Mutational analysis of a minibinder against a Noctuidae MaoC-like domain-containing protein

Target, a MaoC-like domain-containing protein from Noctuidae (possibly a single domain of it): MFSNKTQLRKRTPENGTDRETFLSLLVDEYLHSTVYDAKCQVLANLANFAYDPINYQYIRDVGVLDIFLHVIKNESSLQLLHFAVAGICNLCCAFKAGDKIRIQKTLTQKDLDAFSNLTSDHNYLHQNNGNKRPIVHGALLNGLVAGLIGTHLPGPGTVLVSQTMKFPNKCFVGEKLTISVELVDVRKILKVKFYCIVEEEKKVVFEGEAKLMLAKDC

Starting minibinder, 65 residues: MNKEVREVLRDLVDLMEDPDPTIEEFEEMARALKEAGRKFPEYREILEGLAKAIDALAEKKRRQQ

Structure prediction before any mutation:
Amino acid sequence: MFSNKTQLRKRTPENGTDRETFLSLLVDEYLHSTVYDAKCQVLANLANFAYDPINYQYIRDVGVLDIFLHVIKNESSLQLLHFAVAGICNLCCAFKAGDKIRIQKTLTQKDLDAFSNLTSDHNYLHQNNGNKRPIVHGALLNGLVAGLIGTHLPGPGTVLVSQTMKFPNKCFVGEKLTISVELVDVRKILKVKFYCIVEEEKKVVFEGEAKLMLAKDC
Amino acid sequence: MNKEVREVLRDLVDLMEDPDPTIEEFEEMARALKEAGRKFPEYREILEGLAKAIDALAEKKRRQQ
């Protein structure tokens, strides 16, 4: 299980050692060390690597989470426990590529009227004045996407940096929308893809990409 | 270490080794960790940190459904 062994030393492994190999060396040093202070230092380094999203797949592949769980299960040292807990928190709270959220919503004429009044957008295309099928505002569709981003994924504290927007098809009042946001790149700048689709008609009514930043990183 | 704290930590590890825990199992684990943190102040920071991690996993699972 944790029988594999390599040496490790350094905080900064950039020169010639890839991250997976470096993390494997850290894991092996933890497993083989008999010196308490060395175990603490290695575990602290592993927990710190778990902070940066670029390392998450390497961490899963090497089995670093298993080291943290071993510490939780078997160690009594509060210092080792604190580092293991920090590592676990970093991994469990981390965003990763592929994370997504999907919701469904049906917009009513009342919703369109409220948005028109709020924004002063009185384009007749959105109105029920003899219009057989009022069109949902493109900006309202973007508002639904922004709501998911700011509330759920990534959630509170998210700041929009830039965005592309396309409206391939019209969305009519009463059509059932699926609104989706997916993380596609997780670095200091987060990238999401988003879309709104009317599933019943298999039509995309809004799509694009957004670059986001957490307010703590600005 | 207090036996009760060790038992809670064992239950946590068992949960994290489960390939597909339910949202309710995550929620029960987070409650147990928070309760143990209140009962054993020496371990409170550790136990509340773990509860935060479990709450994050529960939230990720809710978002996928």

Binder helices 1 and 3 lie against a largely hydrophobic helical surface formed by target L69, I72, L78, L81, V85, I88, C89 and C92. The end of helix 3 extends toward target I101 and H152. All structures and changes in binding described here are computational predictions, untested by experiment. Each variant mutates the incumbent, the best binder design so far, and is compared with it.

Variant 1 introduces F26R in helix 2, where the phenylalanine makes no lasting target contact. It scores above the starting design and becomes the incumbent. R26 is equally detached from the target, and binder A53 loses contact with target I88, so the contacts do not explain the gain.

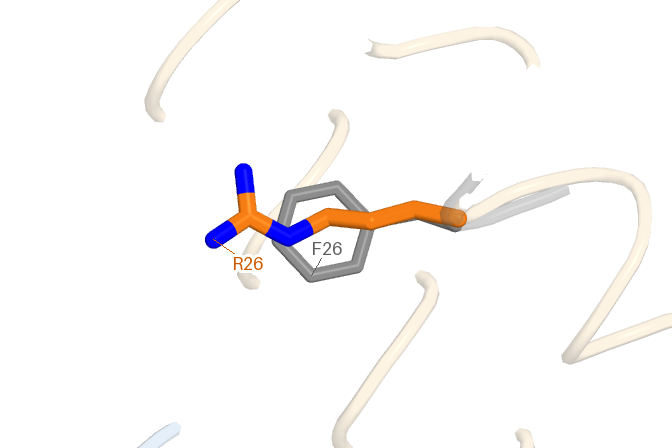
F26R, with the old side chain gray and the new one orange; target residues, blue in other close-ups, are too distant to appear. These views use one predicted model apiece and draw its polar contacts as dashes; the text goes by what most predictions agree on, which may be fewer bonds.

Variant 2 combines E28A and M29I, both away from the interface in helix 2, with E42R in helix 3, where the glutamate rests against target L78. It ranks far lower, and no reliable binding mode emerges. Charge reversal at the interface edge or altered helix packing could be responsible.

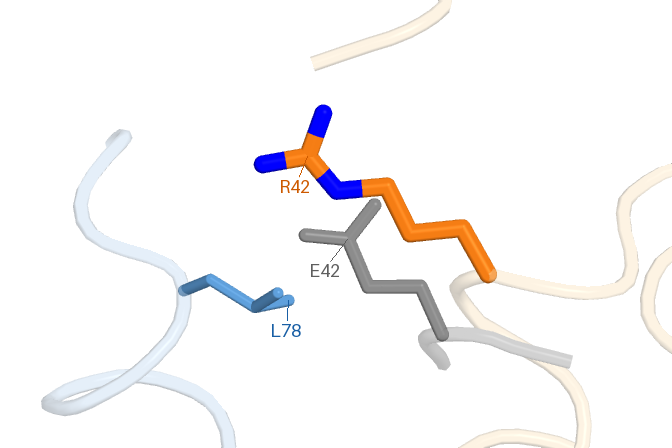
E42R beside target L78.

Variant 3 carries L50Y and K60R in helix 3. L50 sits among target I72, V85 and I88, while K60 hydrogen-bonds to the backbone of target C92 and A94. The pair is computed to be strongly unfavorable, and the binder cannot be placed with confidence. Tyrosine may be too bulky and polar for the leucine's site, although its effect is not isolated.

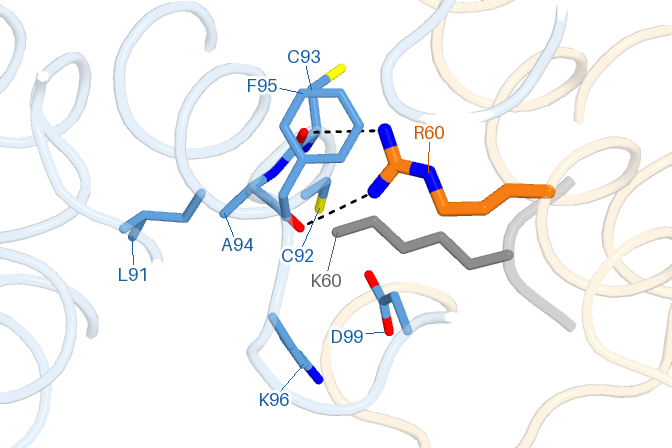
K60R with target residues L91 through K96 and D99.

Variant 4 brings together R10N in helix 1 and I46V and Q64A in helix 3. R10 grazes target K73, I46 contacts target L81, H82 and V85, and Q64 has no stable partner. Predicted affinity is higher, and all three mutations are carried forward. V46 keeps the same neighbors, and A64 meets target K100. Binder K60 gains a salt bridge to target D99, binder R63 forms a backbone-to-backbone hydrogen bond with target R102, and binder A53 regains target I88. Better seating of the end of helix 3 plausibly helps, but no single mutation can be credited.

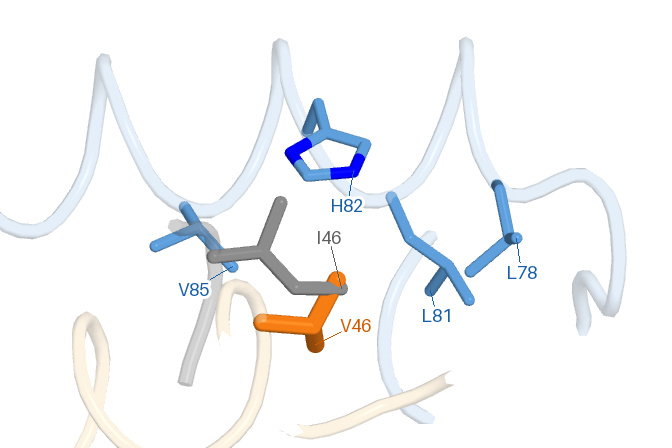
I46V among target L78, L81, H82 and V85.

Variant 5, L50V, shortens the leucine that spans target I72, V85 and I88. It scores below the incumbent. V50 reaches only V85, and binder R6, A53 and A64 lose their respective contacts with target S76, I88 and K100. Leucine's reach appears necessary to fill this hydrophobic patch.

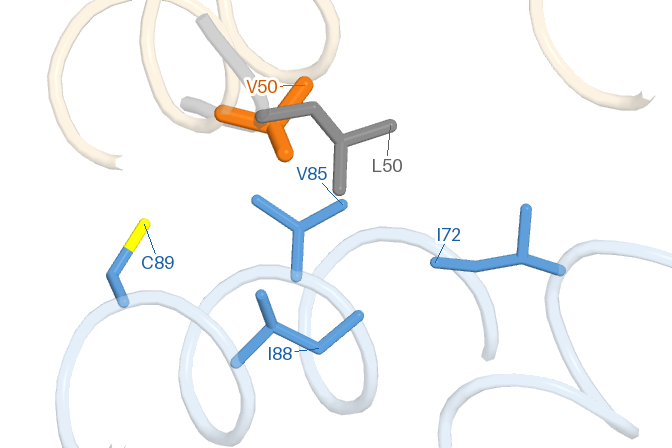
L50V facing target I72, V85, I88 and C89.

Variant 6 makes the mutation L9M in helix 1, where leucine lies against target I72. The ranking is essentially unchanged, and the incumbent stays. M9 retains that contact and binder V13 picks up target L69, suggesting that either hydrophobic side chain serves at position 9.

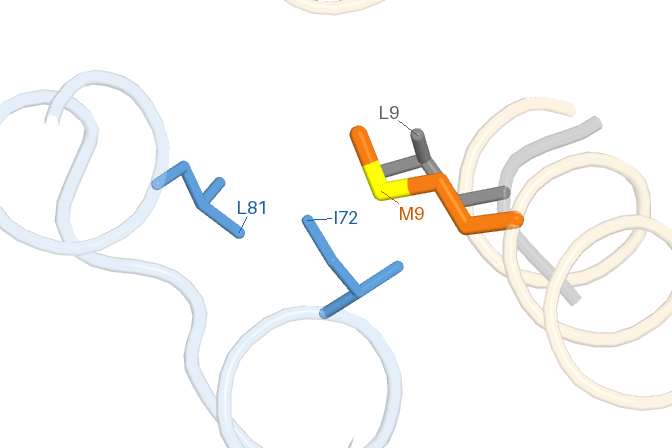
L9M near target I72 and L81.

Variant 7, K52E, reverses a helix 3 charge that has no persistent target partner in the incumbent. Predicted affinity is about the same, and the mutation is not retained. E52 also stays free of the target, which probably explains the indifference to charge.

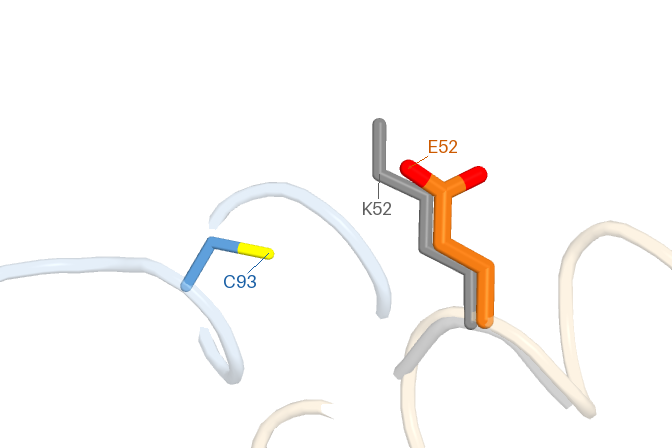
K52E with target C93.

Variant 8 places M1R in the N-terminal loop, where methionine leans on target S76. It scores far below the incumbent, with no dependable model of the complex. The methionine may help secure this edge of the interface, but so modest a contact does not readily explain so large a loss.

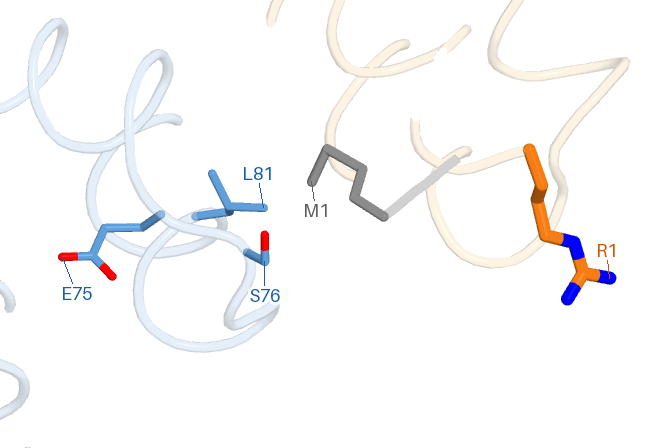
M1R, laid onto the earlier design's pose, with target E75, S76 and L81.

Variant 9 pairs V13A in helix 1 with the reversion V46I. V13 touches target I72 and K73, and V46 touches target L81, H82 and V85. The variant ranks about level with the incumbent, which is kept. Binder A13 and L50 both lose target I72, and I46 loses target H82, while binder D14 and E17 form salt bridges with target K73. The new charge pairs may offset the lost packing.

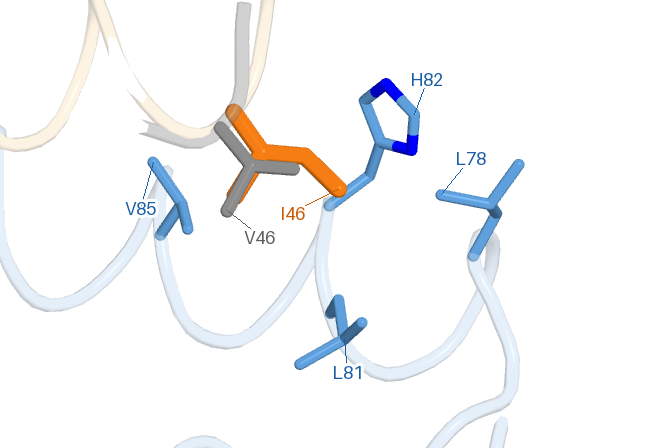
V46I with target L78, L81, H82 and V85.

Variant 10 mutates each helix, with L12F, E35R and A53S. L12 brushes target I72, E35 is off the interface, and A53 nestles against target I88, C89 and C92. The set is computed to be roughly neutral and is not adopted. F12 reaches I88, while S53 gives up I88, keeps C92 and hydrogen-bonds to the C89 backbone. A small polar side chain may be tolerated here because its hydroxyl finds a partner.

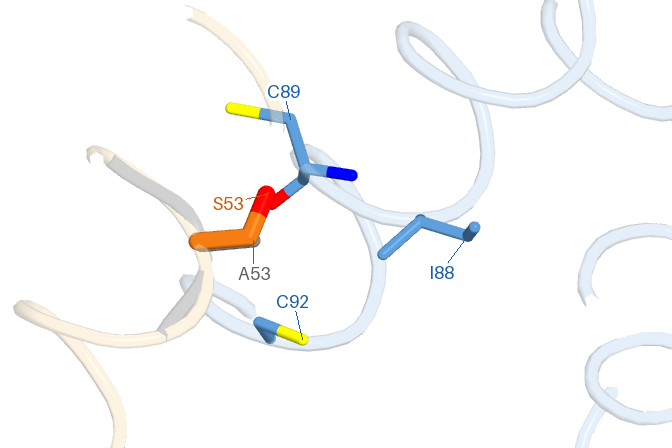
A53S against target I88, C89 and C92.

Variant 11 consists of K39R, at a helix 2 position clear of the target, and A56V, where the helix 3 alanine only skims target C92 and C93. It is predicted to stabilize the complex and becomes the incumbent. V56 settles against C93, whereas R39 remains unengaged. Binder V13 gains target L69, and binder A53 loses target I88. Fuller hydrophobic packing by valine is the likelier cause, though neither mutation is tested alone.

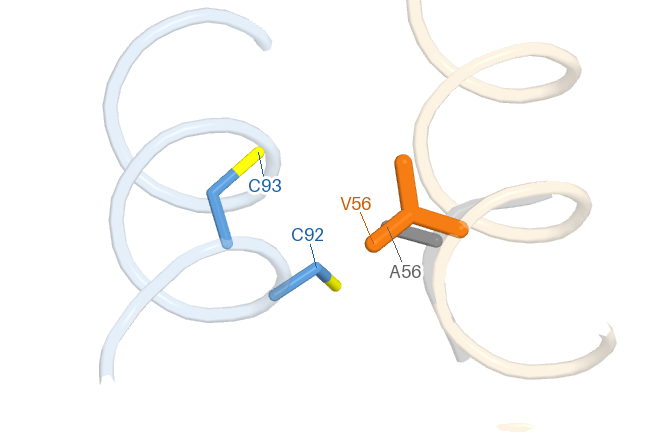
A56V next to target C92 and C93.

Variant 12 introduces the aromatic residues E45Y, K60W and Q65W. In helix 3, E45 contacts target H82, and K60 bonds to target C92, A94 and D99; terminal Q65 lightly touches target R102. Predicted affinity is much lower. The binder shifts, with Y45 still on H82, W60 against target Y56, I59, R60, L65 and L91, and W65 against target R60. Binder V56 and L57 gain contacts, but binder V13 and M16 leave target L69, and binder L50 leaves target I88. The new packing apparently cannot repay the loss of the lysine's polar bonds and the original fit.

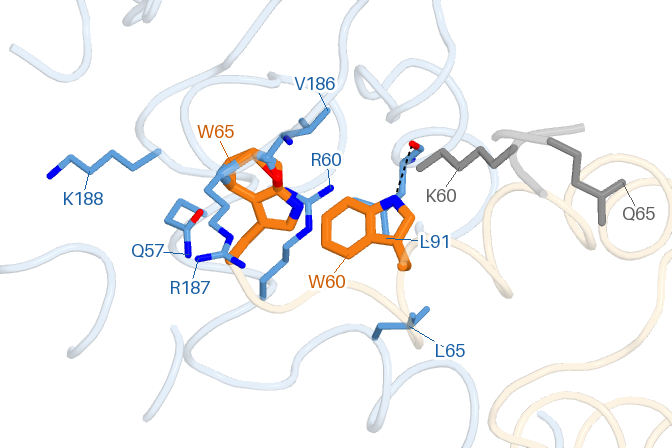
K60W and Q65W, with the old binder laid onto the new pose, near target residues including Q57, R60, L65 and L91.

Variant 13 combines M16W in helix 1 with R63Y and A64V. M16 contacts target L69, and A64 contacts target K100. R63 lies along target I101 and H152 and hydrogen-bonds to the target backbone at R102 and H152. The combination is computed to be unfavorable. W16 spreads over target L65, L69, I88 and C92, but Y63 keeps only its packing against H152, and V64 disengages. Binder V13 loses target L69, and the salt bridge from binder K60 to target D99 breaks. Loosening at the end of helix 3 may outweigh any benefit from tryptophan.

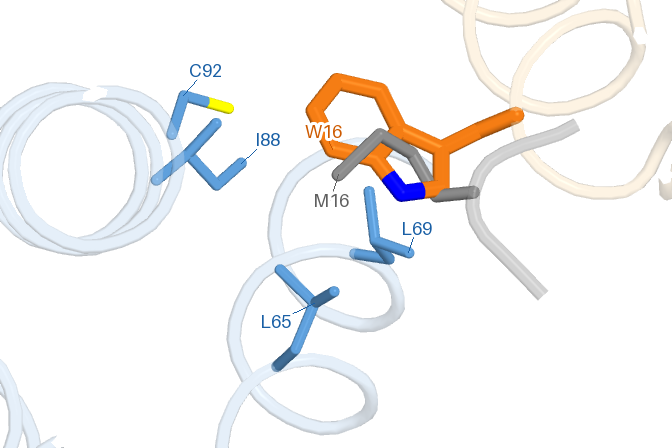
M16W amid target L65, L69, I88 and C92.

Variant 14 alters helix 1 through V13M and M16I. Both original residues touch target L69, and V13 also meets target I72 and K73. It ranks far below the incumbent. The new side chains keep the same partners and binder V56 adds target C92, yet binder L50 and R63 lose packing against target I88 and H152, respectively. Altered shapes on helix 1 may disturb helix 3, though the contacts only partly explain the drop.

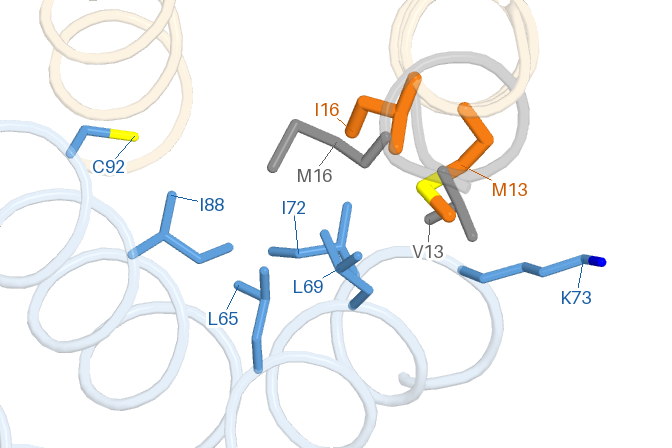
V13M and M16I with target L65, L69, I72, K73, I88 and C92.

Variant 15 contains K3P, L12F and V13A, all in helix 1. K3 has no regular target partner, L12 grazes target I72, and V13 contacts target L69, I72 and K73. It scores on a par with the incumbent and is not kept. P3 stays off the interface, F12 again reaches target I88, and A13 retains only K73. The salt bridges from binder D14 and E17 to target K73 reappear, again suggesting compensation for the smaller side chain.

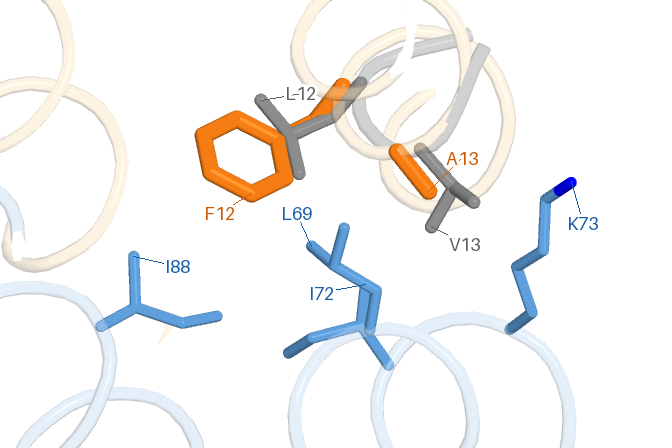
V13A and L12F beside target L69, I72, K73 and I88.

Variant 16, R63I, replaces the arginine that rests on target I101 and H152 and bonds to the backbone of target R102 and H152. The mutation is predicted to destabilize the complex. I63 preserves the packing but neither hydrogen bond, and binder K60 and A64 lose target D99 and K100, respectively. As with tyrosine, packing alone seems insufficient to hold this end of the helix in place.

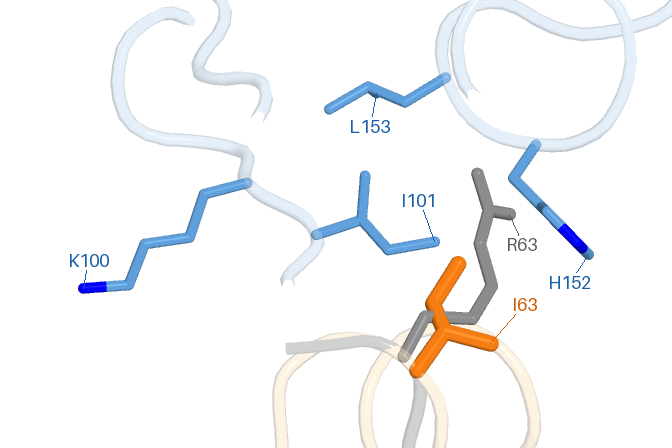
R63I with target K100, I101, H152 and L153.

The best design overall is variant 11, which carries R10N, F26R, K39R, I46V, A56V and Q64A. It ranks far above the starting design, and its interface is predicted with confidence.

Final sequence: MNKEVREVLNDLVDLMEDPDPTIEEREEMARALKEAGRRFPEYREVLEGLAKAIDVLAEKKRRAQ

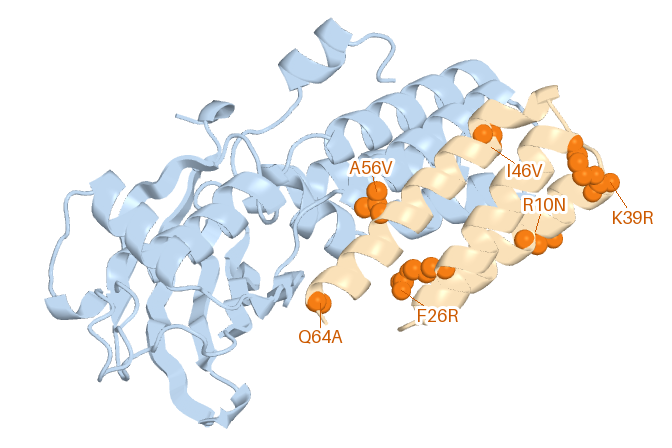
The final complex, with the target pale blue, the binder pale orange and side chains that differ from the start as orange spheres.

The predictions favor a binder that covers the target's helical surface with closely fitted hydrophobic side chains. Binder L50 is central, spanning target I72, V85 and I88. It is supported by binder L9, V13 and M16 on helix 1 and by V46, a small residue at 53, V56 and L57 on helix 3. Polar bonds secure the ends: binder R6 engages the target around K73 and S76, lysine at 60 reaches the target backbone and D99, and arginine at 63 bonds to target R102 and H152, with binder A64 against target K100.

The predictions tolerate methionine at binder position 9 and either charge at 52. They disfavor shortening L50, replacing R63 with a residue that only packs, and putting arginine at position 1. Combinations that enlarge positions 50 or 60, reshape 13 and 16 together, or join E42R to E28A and M29I also rank far lower, although the individual contributions remain unresolved.